# Minibinder mutants against the Aeromicrobium head-to-tail stopper

The target was the head-to-tail stopper from Aeromicrobium.

Target sequence: MAEIPLSYLYAKVEVEPYAGTGAYGDTYEASRTRPCAIEDRRQLVRDNDGREVISETTLTIRREHLADFPPGSRVHTHHGRVAYVIVAAEHRDGGRGAWQHGTVNLT

Starting binder sequence: MSDLERFFINMQKDLLEEFLREAAQKYSPETVRMARRLYRQVLEVERTGDIRTLRRLSREFRRFLRENPGYFGDPFEFFDRHFRQWERNQ

In silico complex, binder last:
């Protein structure tokens, strides 16, 4: 099964990966630009603690970039909105015509 | 032409090329003729950049995918979600 072609990842985001919480609040790694597809659709998602959280935006990314989006990461979208990663997961679909990709749910 | 519009062109080209290359002998001549027609039209839109035509063609392509569910799966759902978002934002 093939990974989603880069040509279908028509948009870009800037992501500052979450690097832990310190004495002065959350810390982040340096920003990097990552290609993605963006869907602005509200949906209920389950975070890694099992809590249900409303996601306002979903990104489709290449799996190789998934490690840049740990929960809590700060993401700047092309509309100037700042959003935070709720959950990021690898999507492995075994069906016909399926693509491998990463999915990132943002606040 | 925007990046999203380029995406619609690229995805239609890729899926129609694959269908015509690998699946056409398994489908009726009418279905194959429709796929060839859609393919020629997306190539023309790529050349001209006519966004109105791209939107109409993308709607026709979406219908084609829906009518052939045994061949198309997750790529159709991805296309469909982005196309509906695009239409809402017009």
């Amino acid at each position: 099964m093939a990974e989603i072609p880069l040509s279908y990842l028509y948009a870009k985001v800037e992501v500052e990966p979450y690097a832990g919480t310190g004495a002065y609040g959350d810390t982040y790694e340096a920003s990097r630009t990552r290609p993605c597809a963006i869907e602005d659709r509200r949906q209920l998602v389950r975070d890694n603690d099992g809590r249900e959280v409303i996601s306002e935006t979903t990104l489709t990314i290449r799996r190789e970039h998934l490690a840049d989006f740990p929960p809590g990461s700060r993401v700047h979208t092309h509309h100037g909105r700042v959003a935070y990663v709720i959950v990021a997961a690898e999507h492995r679909d075994g069906g016909r015509g399926a693509w491998q990709h990463g999915t990132v749910n943002l606040t | 032409m925007s990046d999203l519009e380029r995406f619609f062109i690229n995805m239609q080209k890729d899926l129609l090329e694959e269908f015509l290359r690998e699946a056409a002998q398994k489908y009726s001549p009418e279905t194959v003729r429709m796929a060839r027609r859609l393919y020629r039209q997306v190539l023309e839109v790529e050349r001209t950049g006519d966004i109105r035509t791209l939107r109409r063609l993308s709607r026709e392509f979406r219908r084609f995918l829906r009518e052939n569910p045994g061949y198309f799966g997750d790529p159709f759902e991805f296309f469909d979600r982005h196309f509906r978002q695009w239409e809402r934002n017009q």

All structures and effects on binding were computed, so they are plausible estimates and not measurements.

## Helices 1 and 4

Given D to A at binder position 74, the mutant was expected to bind better than the starting design. In helix 4, D74 had rested against target D93 and A98, placing two negative charges close together. Alanine lost the contact with A98 but still touched D93, presumably without the repulsion. The change was carried forward, and this mutant became the running best.

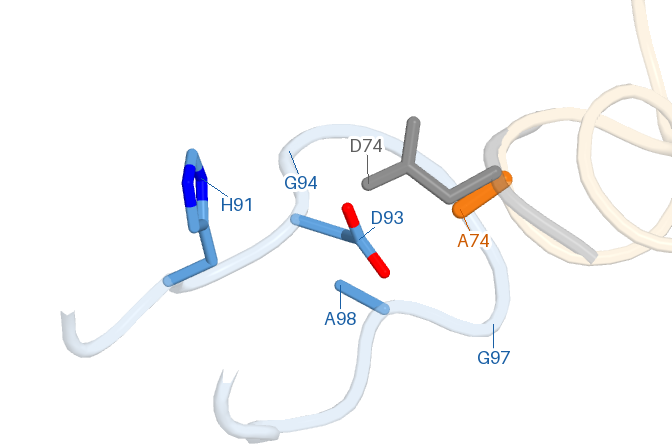
D to A at position 74 near target D93, G94 and A98, with the old side chain gray, the new one orange and target residues blue. The close-ups each come from a single predicted structure, whose polar contacts are dashed; the text follows the consensus of the predictions, so the two can differ.

M to W at position 11 was evaluated next, and predicted binding was far weaker than for the running best. This helix 1 methionine had nestled against target Y8 and W99. The mutant could not be placed reliably on the target, perhaps because the large, rigid indole did not fit where a flexible chain had.

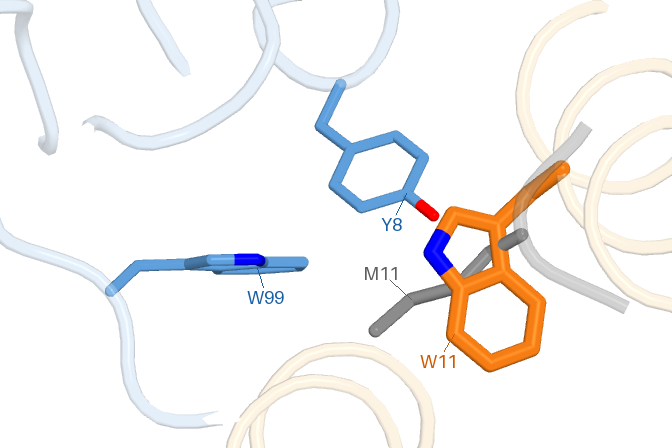
M to W at position 11, with target Y8 and W99.

Computed for D to Q at position 14: weaker binding. D14, in helix 1, had both touched target Y8 and hydrogen-bonded to it. Glutamine stayed in contact but lost the hydrogen bond, which may have contributed to the decline.

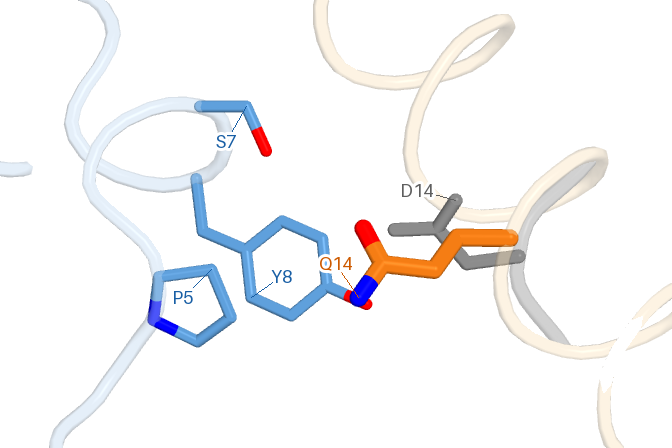
D to Q at position 14, with target P5, S7 and Y8.

With Q to S at position 85, the mutant was expected to fall short of the running best. The glutamine had reached from helix 4 to hydrogen-bond with the backbone of target I38 and D40. Serine made no lasting contact and was probably too short to span the gap.

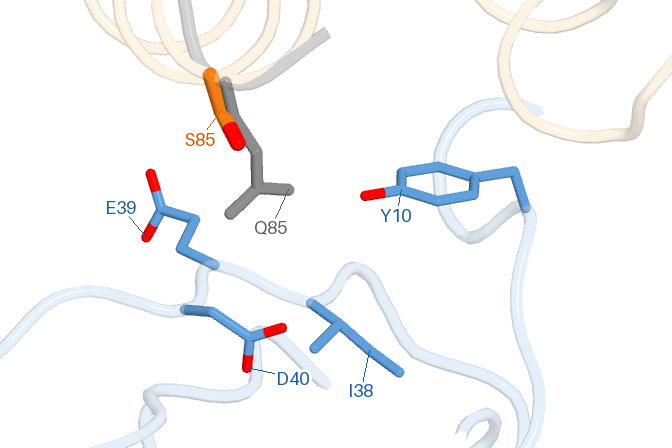
Q to S at position 85, with target I38, E39 and D40.

M to L at position 11 gave a binder predicted to bind more weakly than the running best. Leucine met target Y8 and W99 just as methionine had, so the contacts did not explain the loss. Together with the tryptophan result, this suggested a preference for a slender, unbranched side chain.

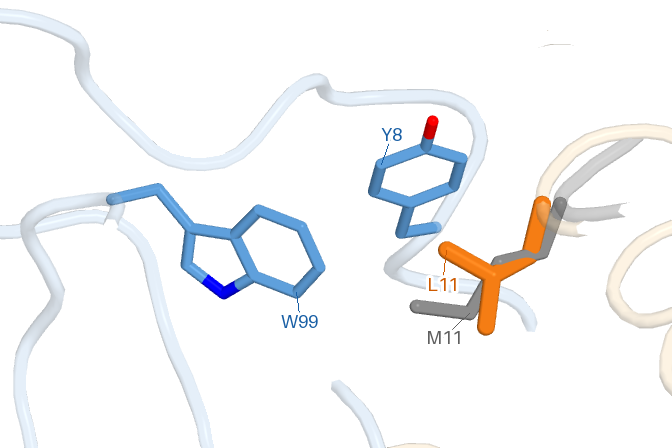
M to L at position 11, with target Y8 and W99.

For D to H at position 14, computed binding was weaker. Histidine preserved both the packing and the hydrogen bond with target Y8, so a hydrogen bond alone was apparently not enough. Aspartate's small size or negative charge, which neither glutamine nor histidine shares, may have mattered.

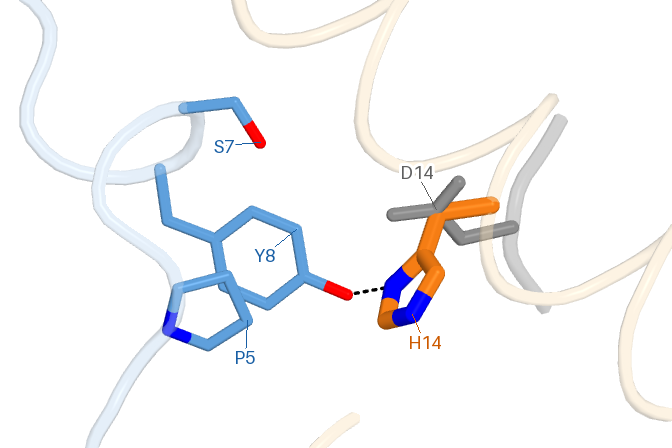
D to H at position 14, with target P5, S7 and Y8.

## The binder loop and neighbouring helix 4

Given Y to D at position 71, the mutant was expected to surpass the running best by a wide margin. The tyrosine, in a binder loop, had simply leaned on target R96. Aspartate kept that contact and added a hydrogen bond between its backbone and the arginine's. Binder E18 and F72 also closed in on R96, with E18 forming a backbone hydrogen bond, while binder F78 lost touch with target I4.

An acidic residue suits the surroundings of an arginine, but no salt bridge from D71 appeared. The gain more likely came from several binder residues settling around R96. This mutant, carrying A74 and D71, became the running best.

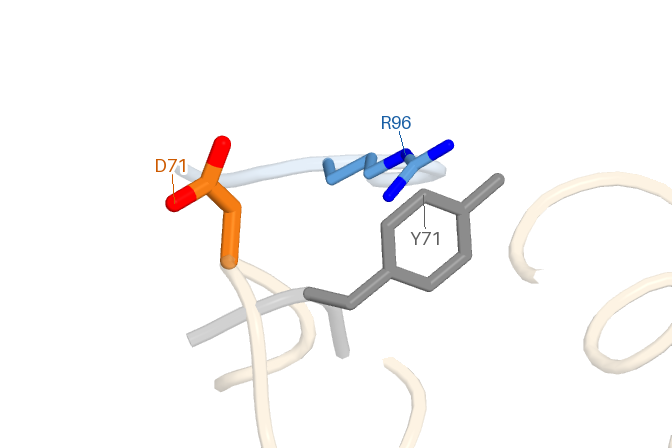
Y to D at position 71, with target R96.

F to Y at position 72 was evaluated, and predicted binding fell far below the running best. The loop phenylalanine had lain against target R96, and the mutant yielded no trustworthy bound arrangement. The added hydroxyl may have lacked room or a polar partner.

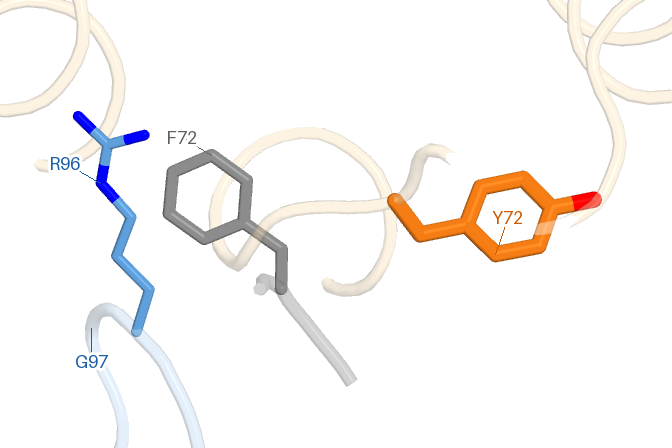
F to Y at position 72, with the mutant laid onto the earlier design's pose beside target R96 and G97.

Computed for R to D at position 81: much weaker binding. The helix 4 arginine had touched target E39 and R41, forming a salt bridge with E39 despite the like charge of R41. Aspartate put a negative charge beside E39, probably turning attraction into repulsion. Elsewhere, binder E18 lost a salt bridge with target R96.

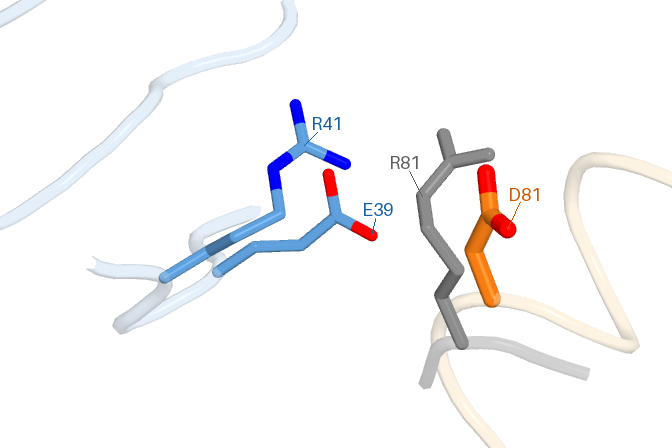
R to D at position 81, with target E39 and R41.

With F to L at position 78, binding was expected to fall far short of the running best. From helix 4, the phenylalanine had covered target A37, T60 and W99. How the mutant would sit on the target was uncertain, but leucine plausibly offered too little surface to replace the ring.

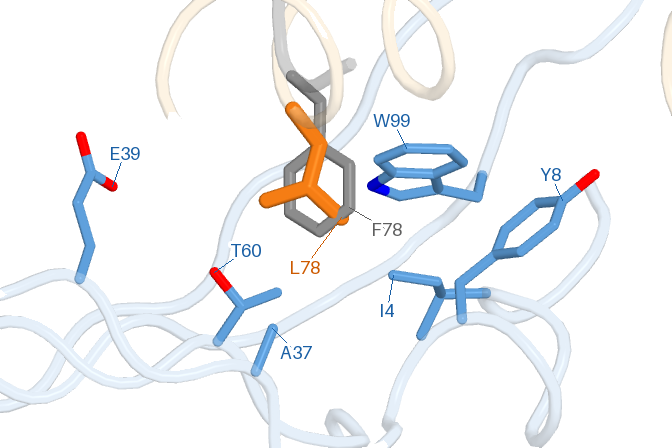
F to L at position 78, with target residues including A37, T60 and W99.

F to I at position 72 produced a binder predicted to bind far more weakly than the running best. Isoleucine did not maintain the ring's contact with target R96, and binder E18 lost its packing, hydrogen bond and salt bridge there. New contacts, including a salt bridge from binder D71 to R96, did not compensate. Since tyrosine had also fared badly, the site seemed to need a flat ring without a polar tip.

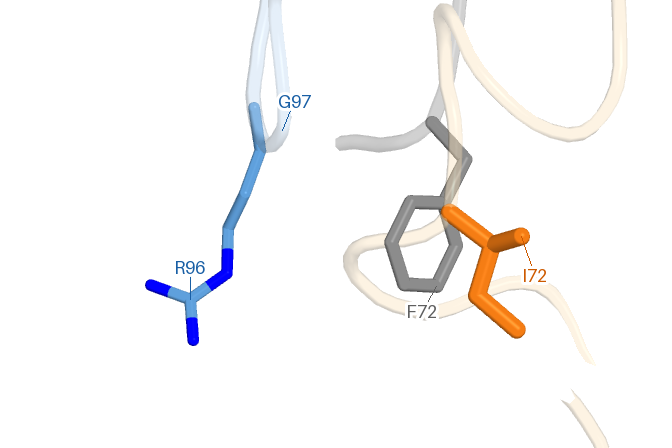
F to I at position 72, with target R96 and G97.

For P to V at position 75, computed binding was much weaker. The helix 4 proline had fitted against target G97, A98 and W99. Valine retained G97 and W99 but lost A98, and the backbone hydrogen bond from binder E18 to target R96 disappeared. Proline's constrained ring may have held a shape that matched this target loop.

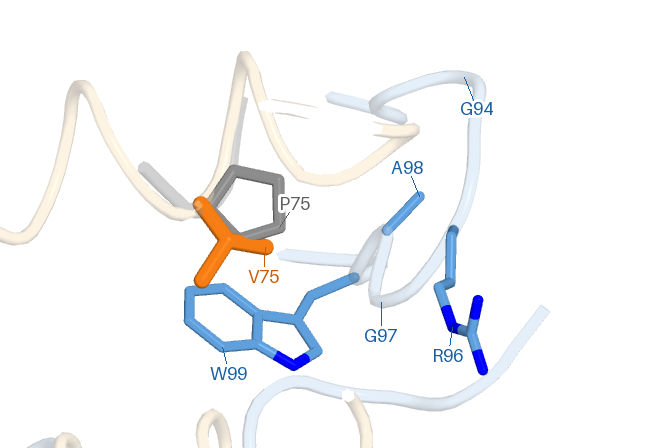
P to V at position 75, with target R96, G97, A98 and W99.

## The polar surroundings of the interface

Given E to K at position 22, the mutant was expected to bind less well than the running best. E22, in helix 1, had only grazed target R96, and lysine made no persistent target contact. Binder E18 lost its hold on R96, which formed a salt bridge with binder D71 instead. Reversing a nearby charge may have displaced the arginine from its preferred position.

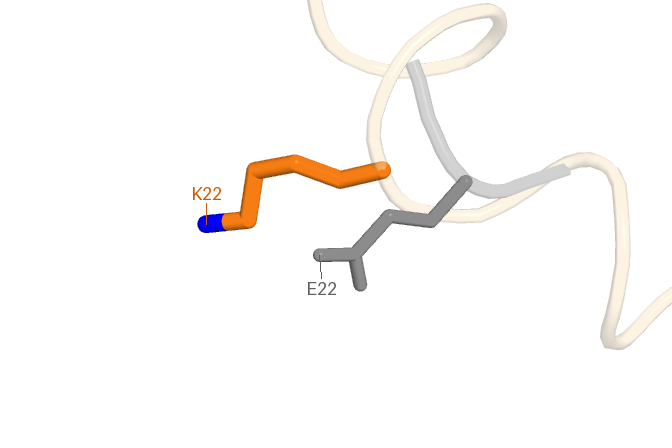
E to K at position 22, with the old binder laid onto the new pose and no target residue close enough to draw.

N to R at position 10 was evaluated, with predicted binding weaker than the running best. Both side chains merely brushed target S7 and Y8 from helix 1. Binder P75 lost contact with target A98 while binder F78 regained target I4, but these shifts offered no clear explanation.

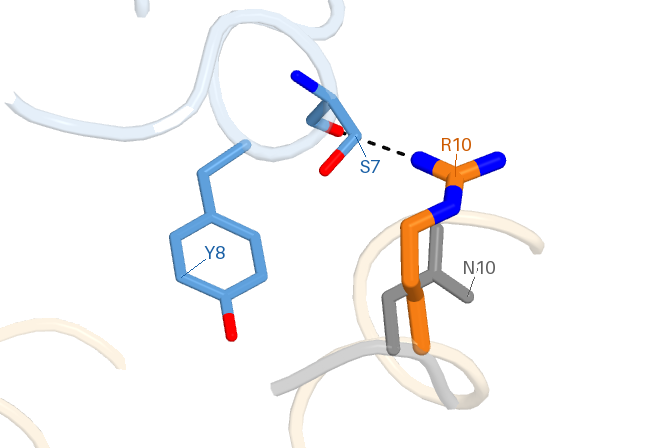
N to R at position 10, with target S7 and Y8.

Computed for K to R at position 26: essentially unaltered binding. Either residue placed a positive charge from helix 1 near target R96, so any repulsion presumably remained. The change was not kept.

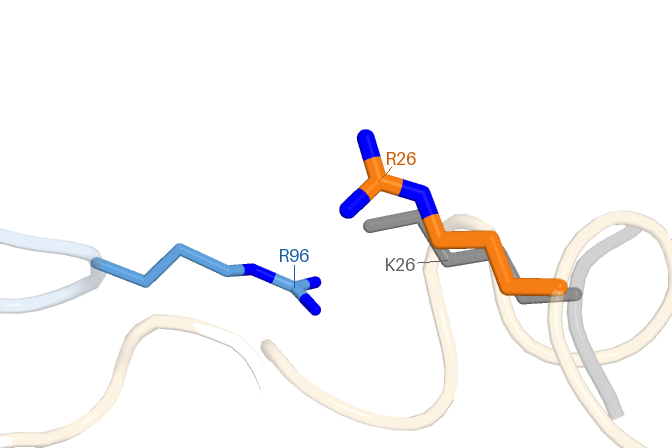
K to R at position 26, with target R96.

With E to S at position 18, binding was expected to trail the running best. The helix 1 glutamate had held target R96 through packing, a backbone hydrogen bond and a salt bridge. The short, neutral serine scarcely reached it, and closer contact between binder E22 and R96 apparently could not make up the difference.

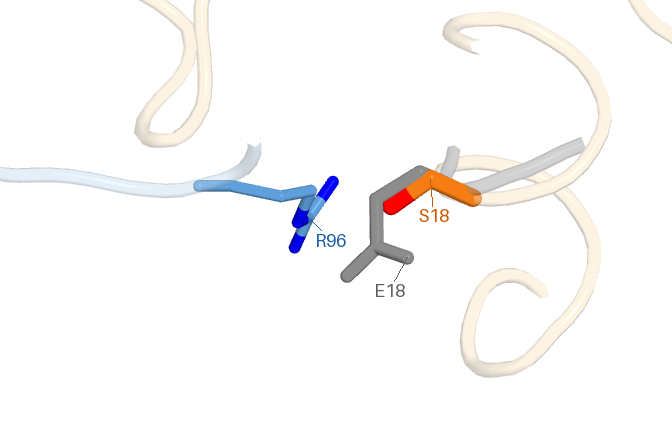
E to S at position 18, with target R96.

A to D at position 74 was evaluated, and this binder was predicted to bind far more weakly than the running best. Alanine had touched target D93, and restoring the original aspartate left no dependable model of the complex. This supported the inference that a negative charge beside D93 was costly, even with binder D71 present.

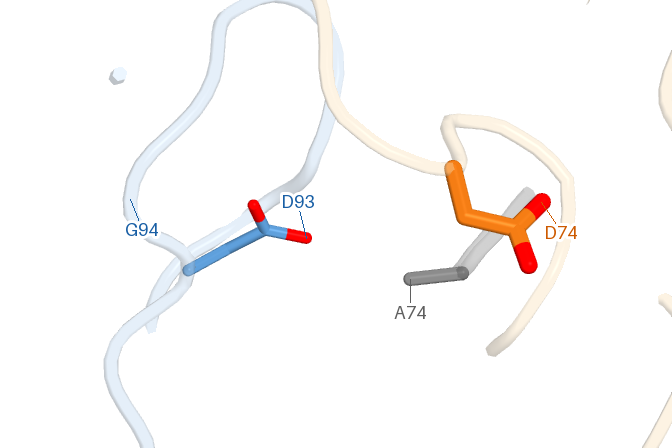
A to D at position 74, with target D93 and G94.

## The whole interface

The overall best design carried D to A at position 74 and Y to D at position 71. It was predicted to bind far better than the start, and its interface was modelled with confidence.

Final binder sequence: MSDLERFFINMQKDLLEEFLREAAQKYSPETVRMARRLYRQVLEVERTGDIRTLRRLSREFRRFLRENPGDFGAPFEFFDRHFRQWERNQ

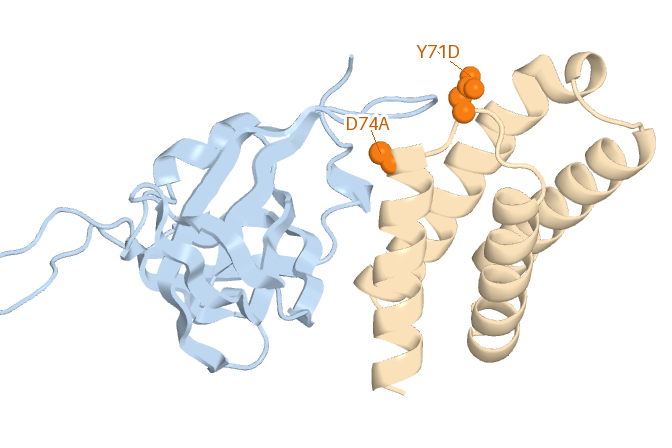
The final complex, with the target pale blue, the binder pale orange and the side chains changed at positions 71 and 74 as orange spheres.

The predictions favored a binder that surrounded target R96, with glutamate at 18, aspartate at 71 and phenylalanine at 72, and offered a small, neutral residue at 74 to target D93. Around target W99, they favored specific nonpolar shapes: flexible methionine at 11, proline at 75 and a phenyl ring at 78. The preferred polar anchors were aspartate at 14 for target Y8, arginine at 81 for target E39, and a long glutamine at 85 for the target backbone at I38 and D40. Binder D3, L4, F7 and H82 also met target Y10, but their preferences were untested.

The predictions argued against negative charge at binder positions 74 and 81, positive charge at 10 and 22, and shortened side chains at 18 and 85. They also disfavored seemingly mild swaps at 11, 72 and 78, where exact shape appeared to matter as well as nonpolar character.